Sequence changes at the interface between a nanobody and D,D-heptose 1,7-bisphosphate phosphatase

The target was D,D-heptose 1,7-bisphosphate phosphatase from Bacteroidota, possibly a single domain of the full protein. The binder was a nanobody. All structures and binding effects described here were computed, not measured; they are plausible, but remain predictions. Residues are numbered sequentially along each chain, so nanobody positions may differ from standard antibody numbering.

Target sequence: MNKAIFLDRDGVINSDKGHYYIYKVEDFKINEGIVESLQKFQENNFLLIIISNQGGVSKGIYSIKDVEKVHEYLKSNLKKYNIELTEIYYCPHHSSNEKCLCRKPNTLMLEKAIARFNINVSESFLIGDGERDIEAGKKVGLHTIKIDANENISKYCKLIIND

Starting nanobody sequence: QVQLVESGGGLVQAGDSLRLSCAASGRSFPLILMGWFRQAPGKERERVASISLMGLYIDYADSVKGRFTISRDNAKRTLYLQMNTLKPEDTAVYYCAAEDVFDRLYWGQGTQVTVSS

Structure prediction before any mutation:
Amino acid sequence: MNKAIFLDRDGVINSDKGHYYIYKVEDFKINEGIVESLQKFQENNFLLIIISNQGGVSKGIYSIKDVEKVHEYLKSNLKKYNIELTEIYYCPHHSSNEKCLCRKPNTLMLEKAIARFNINVSESFLIGDGERDIEAGKKVGLHTIKIDANENISKYCKLIIND
Amino acid sequence: QVQLVESGGGLVQAGDSLRLSCAASGRSFPLILMGWFRQAPGKERERVASISLMGLYIDYADSVKGRFTISRDNAKRTLYLQMNTLKPEDTAVYYCAAEDVFDRLYWGQGTQVTVSS
């Protein structure tokens, strides 16, 4: 079985300062400490998986193509530091417009990743800045770390790696 | 390729119970979502119930809430539908459906449930 770090995108991987919706590459700023932390997690054999709600798609604010451009930018940027994301899951739905199983705090994206990558939840962590992240992670049995939006997560690395 | 085979249908009286089973055979990626659908003559196919792989998400159509119970046994790759307090309105062909972790959709051939008053 594999161990993994699950991360929310907005407010964790990238800054959400000044923007409620982040769908343009020029607005996508990787938070301080992310590159350092992801390198350490990868070096310690954690799979790196992003789990994101992108409800702006359903609300017509941006498109799936916009989301994918941002994700390609993120992958390219991280590759410069020899960081490889295992997968990026996102939910394009919004509960105000539709019922779905993927939008956090629902667990479908996490269940897919756990099953697909044979993840041992008891050795795995979810880092998120919202209550929906933490609720979803707890439901599937992950260790959860709730941070303030845009908090530098490097201080949690020793706890995760040495646990 | 996965095959879904339903069983347990039949003719019953109003108020009776039935238990439907759906066995998944063949090679597949994990079946992340499984569910039961039904189609009465002259009507569109409707969702009856669905259940996620870990059982953490279960949903029912309003018309069956409190009477039907969906469950799955992942070791046997089998989906169940316990149908209690059956009504003539429940008469339909019941289909098993599944999605794998890549969102590929599979259907069974269906099993007939007939509820007479």
């Amino acid at each position: 079985m594999n161990k993994a770090i699950f991360l929310d995108r907005d407010g964790v991987i990238n800054s959400d300062k000044g923007h409620y919706y982040i769908y343009k590459v020029e607005d996508f700023k990787i938070n301080e400490g992310i590159v350092e932390s992801l390198q350490k997690f990868q070096e310690n054999n954690f799979l790196l998986i992003i789990i994101s709600n992108q409800g702006g798609v359903s609300k017509g604010i941006y498109s799936i193509k916009d989301v994918e451009k941002v994700h390609e930018y993120l992958k390219s940027n991280l590759k410069k530091y020899n960081i490889e994301l295992t997968e990026i899951y996102y939910c394009p739905h919004h509960s105000s417009n539709e019922k779905c199983l993927c939008r956090k705090p629902n667990t479908l994206m996490l269940e897919k990743a756990i099953a697909r990558f044979n993840i041992n939840v008891s050795e795995s962590f979810l880092i998120g800045d919202g209550e929906r992240d933490i609720e979803a992670g707890k439901k599937v049995g992950l260790h959860t770390i709730k941070i303030d939006a845009n908090e530098n997560i490097s201080k949690y690395c020793k706890l995760i790696i040495n646990d | 390729q996965v095959q879904l085979v339903e069983s347990g249908g039949g003719l019953v009286q109003a108020g009776d119970s039935l238990r439907l089973s759906c066995a998944a055979s063949g090679r597949s990626f994990p079946l992340i979502l499984m569910g039961w659908f039904r189609q009465a003559p002259g009507k569109e196919r409707e969702r009856v119930a669905s259940i996620s792989l870990m059982g953490l998400y279960i949903d029912y159509a309003d018309s069956v809430k409190g009477r039907f119970t969906i469950s799955r046994d992942n070791a046997k790759r089998t989906l169940y539908l316990q149908m209690n307090t059956l009504k003539p309105e429940d008469t339909a062909v019941y289909y098993c459906a599944a999605e794998d972790v890549f969102d590929r959709l599979y259907w069974g051939q269906g099993t007939q449930v007939t509820v007479s008053s």

In the starting model, the nanobody lay across a target helix carrying T107, L108, E111, K112, A115 and R116, and reached K139 and V140 on another helix and K99, L101 and N106 in loops. From CDR1, P30 contacted A115, I32 covered L108, E111 and K112, and L33 met L101. CDR2 supplied the broadest contact: S52 hydrogen bonded to E111, as did the backbone of M54, whose side chain also lay against E111 and V140. L56 sat among T107, K139 and V140, Y57 touched L101 and N106, and D59 formed a salt bridge with K99. In CDR3, V101 and F102 rested on R116, and D103 paired with K112. This design was the first parent sequence, and each mutant below was compared with the parent sequence current at that point.

The first mutant carried L56→R/F102→P. In the parent sequence, L56 contacted T107, K139 and V140, while F102 lay against R116. The mutant ranked far worse, and the parent sequence was kept. Neither new residue could be placed with confidence. R56 would bring a positive charge close to K139, which may have contributed, although the effect of P102 was not separated from it.

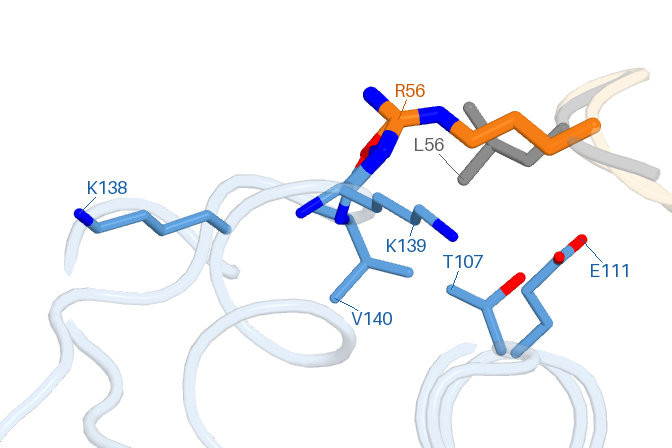
Close-up of L56→R near target residues T107, E111, K138, K139 and V140, with the old side chain in gray, the new one in orange and the target's residues in blue. Dashes in these pictures mark polar contacts in a single prediction; the text counts only contacts that most of the models share.

The next mutant combined M54→H/D59→Y/V101→W. M54 made a backbone hydrogen bond to E111 and lay against E111 and V140, D59 formed the salt bridge with K99, and V101 contacted R116. The calculation strongly disfavored this combination, and the parent sequence stood. The model gave no reliable placement for the three new side chains. Tyrosine cannot replace the negative charge that D59 offered K99, a likely part of the loss, but the changes were not tested apart.

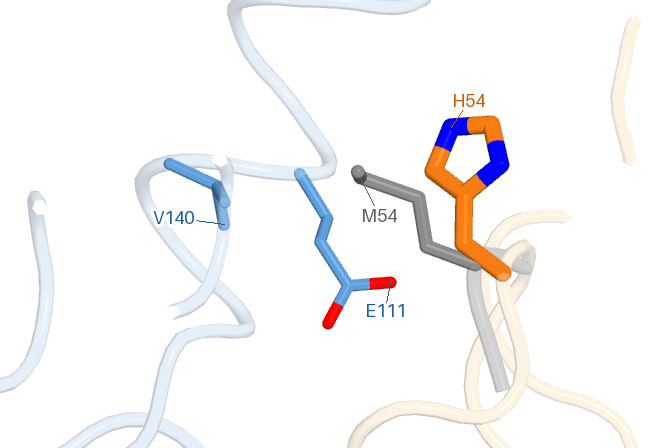
Close-up of M54→H with target residues E111 and V140.

In I32→H/D103→Q, the first change replaced a hydrophobic residue resting on L108, E111 and K112, and the second replaced the salt-bridge partner of K112. This mutant was predicted to be severely harmful and was not carried forward. Its binding position was too uncertain for new contacts to be read. Glutamine is uncharged, so the ionic pairing with K112 could not be kept; how much H32 added is unknown.

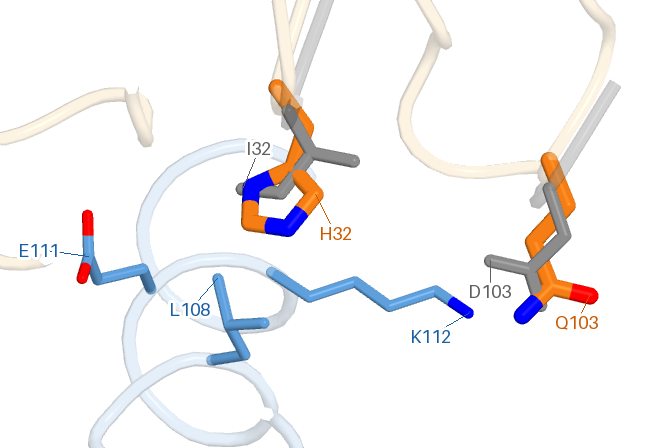
Close-up of I32→H/D103→Q with target residues L108, E111 and K112.

The mutant S28→T/I32→Y changed two CDR1 positions. S28 had no steady contact with the target, whereas I32 lay on L108, E111 and K112. The modelled interface improved greatly, and this mutant became the parent sequence. Y32 hydrogen bonded to K104 and still covered L108 and K112, while T28 made no steady contact. The nanobody also shifted: L33 and Y57 reached L108, and Y57 exchanged L101 for P105. Tyrosine can combine aromatic contact with a polar group, which may suit this mixed surface, though the two changes were not separated.

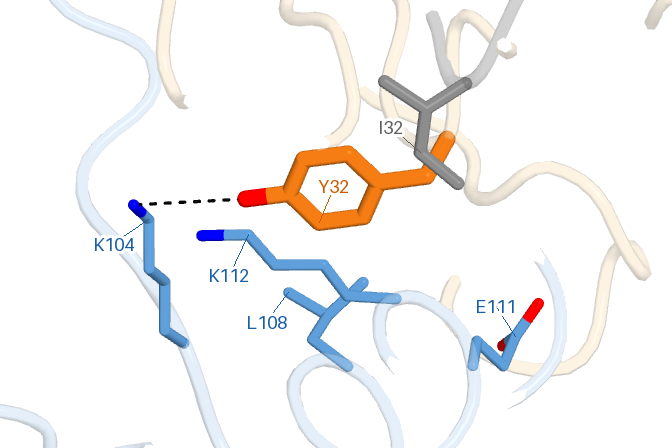
Close-up of I32→Y with target residues K104, L108, E111 and K112.

G55→L/E99→R came next. G55 made only marginal contact with E111, and E99 formed a salt bridge with K104 in the new parent sequence. The mutant ranked better and became the parent sequence in turn. L55 still only grazed E111, and R99 had no steady partner. After another shift, Y57 regained L101 and N106 but left P105, and Y32 lost its hydrogen bond to K104. The gain at Y57 may have outweighed the lost polar contacts, but the direct contacts of the two changed residues do not explain the result.

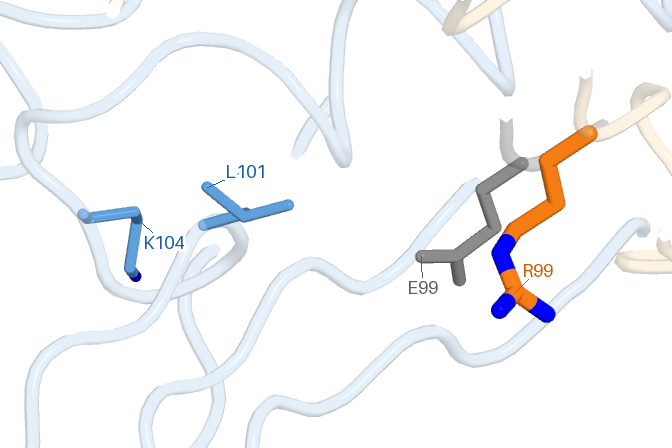
Close-up of E99→R with target residues L101 and K104.

The mutant Y32→D/S52→W replaced the tyrosine lying on L108 and K112 and the serine hydrogen bonded to E111. It was disfavored by a wide margin, leaving the parent sequence unchanged. Neither D32 nor W52 had a dependable position. Tryptophan is much larger than serine and may not have fitted at position 52, although D32 could equally have been responsible.

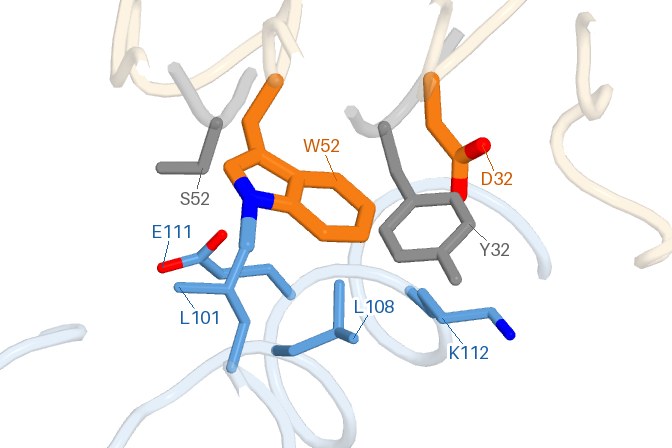
Close-up of Y32→D/S52→W with target residues L101, L108, E111 and K112.

In Y32→W/L33→M/V101→Q, the parent residues were Y32 on L108 and K112, L33 on L108, and V101 on K112, A115 and R116. The modelled interface deteriorated sharply, so the parent sequence was retained. No trustworthy contacts were available for the new residues. Glutamine would place a polar side chain where valine had met A115, a possible cost, but the result cannot be assigned to one position.

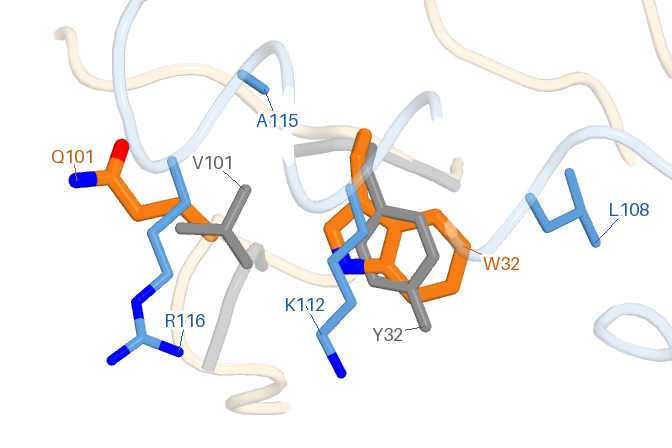
Close-up of Y32→W/V101→Q with target residues L108, K112, A115 and R116.

L33→F/S52→K altered the leucine resting on L108 and the serine hydrogen bonded to E111. The mutant was predicted to be strongly harmful and was set aside. Its placement on the target was not reliable. Lysine has a charge opposite to that of E111, so charge alone does not account for the result; both new side chains are larger than the old ones, and crowding is a possible reason.

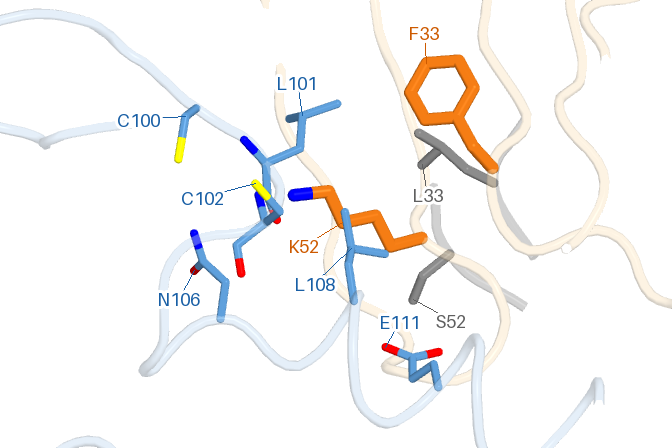
Close-up of L33→F/S52→K, with the mutant laid onto the parent pose, near target residues C100, L101, C102, N106, L108 and E111.

With Y32→E/L33→I/Y57→F, three residues that all contacted L108 were changed; Y32 also met K112, and Y57 also met L101 and N106. The mutant ranked far worse, and the parent sequence was kept. E32 stayed against K112 but left L108, I33 held L108, and F57 kept L101 and N106 but not L108. V101 also lost A115. The weaker cover over hydrophobic L108 is a likely contributor, shared between positions 32 and 57.

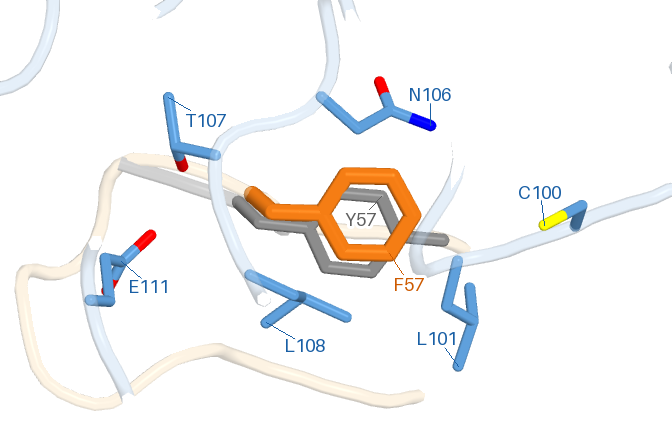
Close-up of Y57→F with target residues C100, L101, N106, T107, L108 and E111.

The mutant L56→Y/Y57→N/D59→S changed three neighbors in CDR2. L56 contacted E111 and V140, Y57 lay on L101, N106 and L108, and D59 was paired with K99. The calculation disfavored the mutant, which did not replace the parent sequence. Y56 kept its contacts and added K139, M54 gained I114, and N57 hydrogen bonded to the backbone of L101 but lost its other contacts. S59 only brushed L101. The missing salt bridge to K99 probably mattered, as serine carries no charge, but the loss at position 57 came with it.

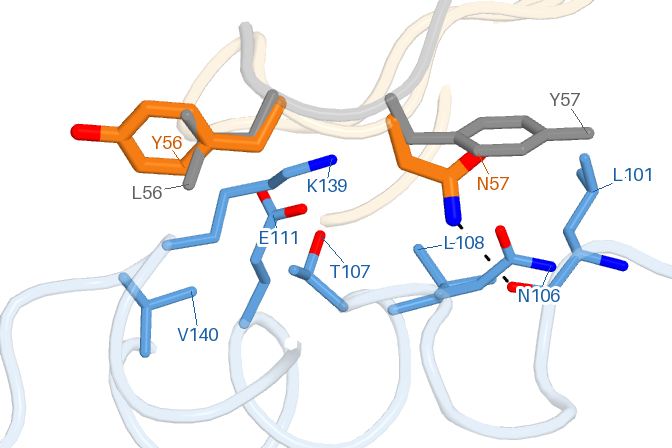
Close-up of L56→Y/Y57→N with target residues L101, N106, T107, L108, E111, K139 and V140.

P30→I/Y32→R/L33→P affected the proline touching A115, the tyrosine on L108 and K112, and the leucine on L108. This combination was predicted to be highly unfavorable, and the parent sequence remained in place. The new residues could not be positioned with any certainty. R32 would set a positive charge near K112, a plausible source of repulsion, though P30 and L33 were changed as well.

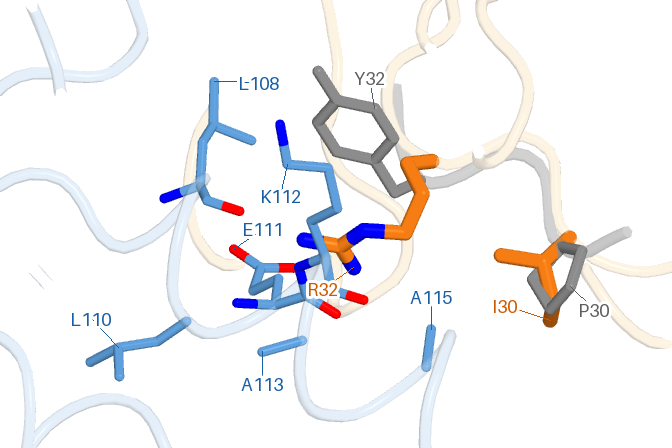
Close-up of P30→I/Y32→R, with the mutant laid onto the parent pose, near target residues L108, L110, E111, K112, A113 and A115.

In L55→Y/Y57→L/F102→W, L55 made slight contact with E111, Y57 covered L101, N106 and L108, and F102 lay against R116. The mutant ranked better and became the parent sequence. L57 held all three contacts of the tyrosine, Y55 still only skimmed E111, and W102 had less contact with R116 than F102 had. Elsewhere, L33 gained L101, the backbone of L53 hydrogen bonded to E111, and L56 reached T107, while V101 lost K112. Leucine appears to suit the hydrophobic surface at L101 and L108, but the three changes were not isolated.

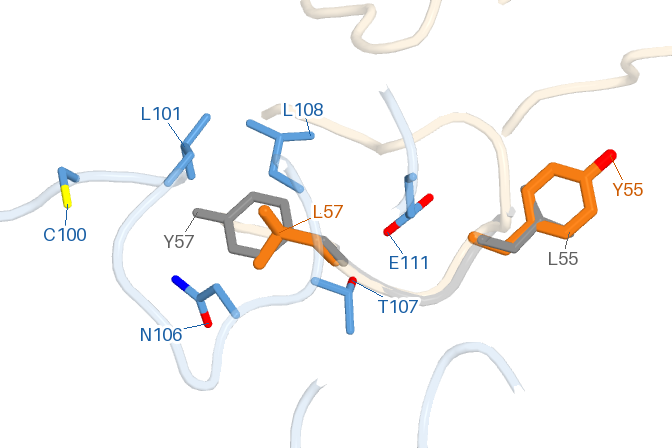
Close-up of L55→Y/Y57→L with target residues C100, L101, N106, T107, L108 and E111.

M54→L/L56→F exchanged hydrophobic residues for others. M54 made its backbone hydrogen bond to E111 and lay on E111 and V140; L56 contacted T107, E111 and V140. The modelled interface deteriorated severely, and the parent sequence was retained. L54 kept the backbone bond but exchanged V140 for I114, F56 kept its contacts and added K139, and W102 settled on R116. The backbone bond from L53 to E111 disappeared. That loss may have contributed, but the contacts do not explain so large a drop.

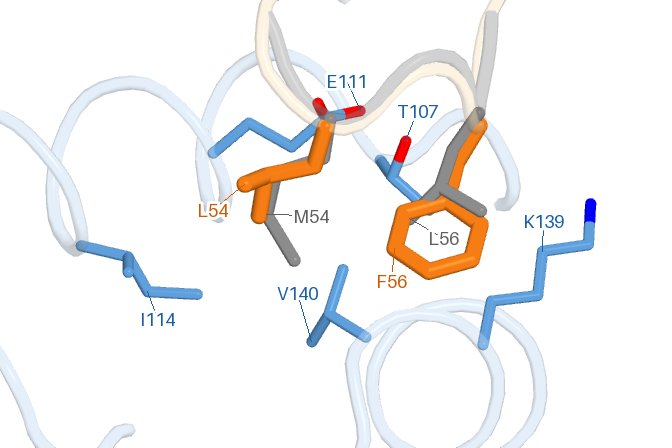
Close-up of M54→L/L56→F with target residues T107, E111, I114, K139 and V140.

Y32→I/M54→L changed the tyrosine on L108 and K112 and the methionine at E111 and V140. It ranked worse and was not adopted. I32 moved to E111 and K112, and L54 kept its backbone bond to E111 but left V140. L33 also lost L108, and D59 lost its contact with L101, although K65 no longer sat close to the like-charged K99. Reduced hydrophobic contact at L108 and V140 is the likely cost, from both changes together.

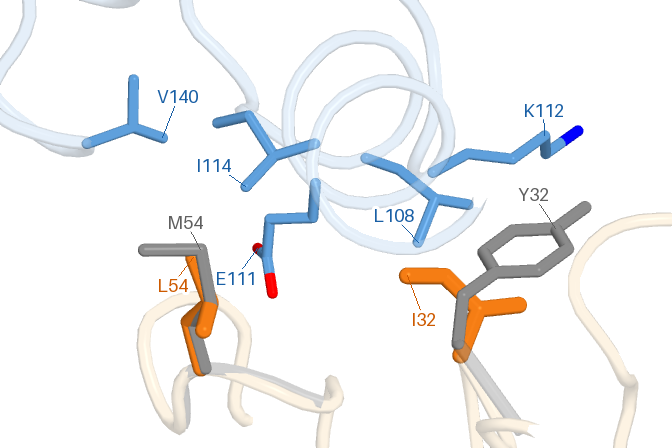
Close-up of Y32→I/M54→L with target residues L108, E111, K112, I114 and V140.

The mutant Y32→Q/L53→W/Y55→R replaced the tyrosine on L108 and K112, the leucine whose backbone bonded to E111, and the tyrosine at the edge of E111. It was predicted to be harmful, and the parent sequence held. Q32 kept only K112. W53 retained the backbone bond and added A115, R55 remained marginal, M54 gained I114, and V101 gained K112. L33 lost L108, and D59 lost L101, while R47 moved away from K99. The gains did not offset the losses, perhaps because polar glutamine covered L108 poorly.

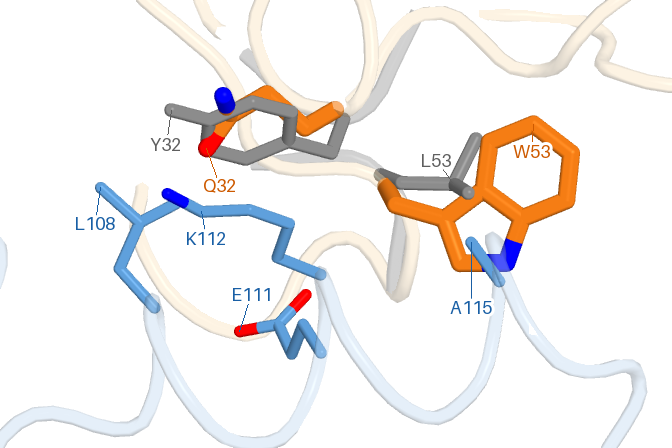
Close-up of Y32→Q/L53→W with target residues L108, E111, K112 and A115.

Y32→I/Y55→G again altered the tyrosine on L108 and K112, together with the tyrosine making slight contact with E111. The calculation disfavored it, so the parent sequence was unchanged. I32 lay on E111 and K112 but not L108, and G55 stayed marginal. L56 gained K139 and V101 gained K112, whereas L33 lost L108 and D59 lost L101; K65 also moved away from K99. Lost cover over L108 is again the likeliest reason.

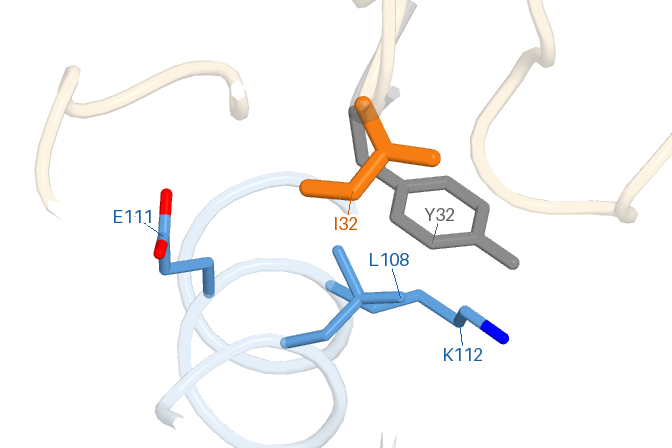
Close-up of Y32→I with target residues L108, E111 and K112.

In Y32→T/S50→F/V101→L, Y32 lay on L108 and K112, S50 just reached L101, and V101 contacted A115 and R116. The mutant ranked far worse and was not carried forward. T32 kept K112 but not L108, F50 lay fully on L101, and L101 of the nanobody held A115 and R116 and added K112. L57 lost L108. The smaller threonine probably left L108 less covered, though the other two changes may also have been harmful.

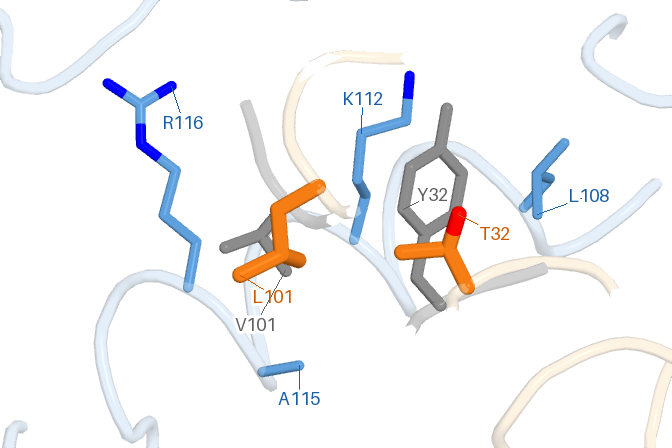
Close-up of Y32→T/V101→L with target residues L108, K112, A115 and R116.

The best design overall was therefore the L55→Y/Y57→L/F102→W mutant, which also carried T28, Y32 and R99 from the earlier steps. It ranked far better than the starting design, and its modelled interface was confident.

Final nanobody sequence: QVQLVESGGGLVQAGDSLRLSCAASGRTFPLYLMGWFRQAPGKERERVASISLMYLLIDYADSVKGRFTISRDNAKRTLYLQMNTLKPEDTAVYYCAARDVWDRLYWGQGTQVTVSS

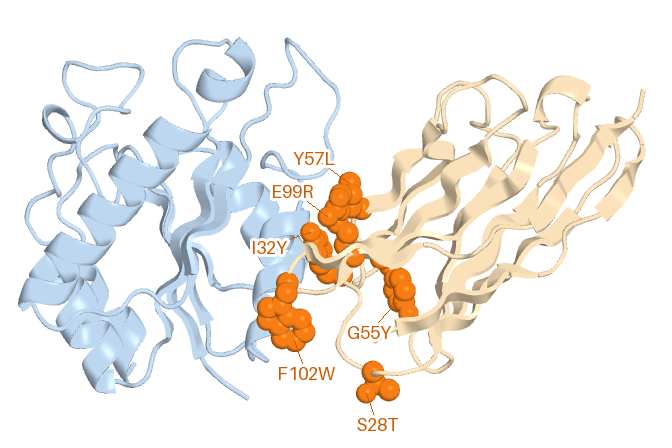
The whole final complex, with the target in pale blue, the nanobody in pale orange, and the side chains that differ from the starting design as orange spheres.

For this target, the predictions favor a hydrophobic center with charged pairs around it. Tyrosine was the preferred residue at position 32, over L108 and K112; every replacement ranked worse, though always alongside other changes. Leucine at 33 and 57 covered L101 and L108, and leucine at 56 served the surface around T107, E111 and V140. M54 and V101 were best left as they were, since no mutant altering either ranked better. S52 should stay small and polar beside E111, and the backbone bonds from L53 and M54 to E111 are worth preserving. Acidic residues are favored at 59 and 103, facing K99 and K112. Things to avoid are the loss of these acids, bulky residues at 52, and arginine at 32 or 56, near target lysines. R47 and K65 remained close to K99 in the final model, an unresolved weakness. Positions 55, 99 and 102 tolerated change, but their contacts give little guidance on why. As most changes were made in groups, each of these preferences is tentative.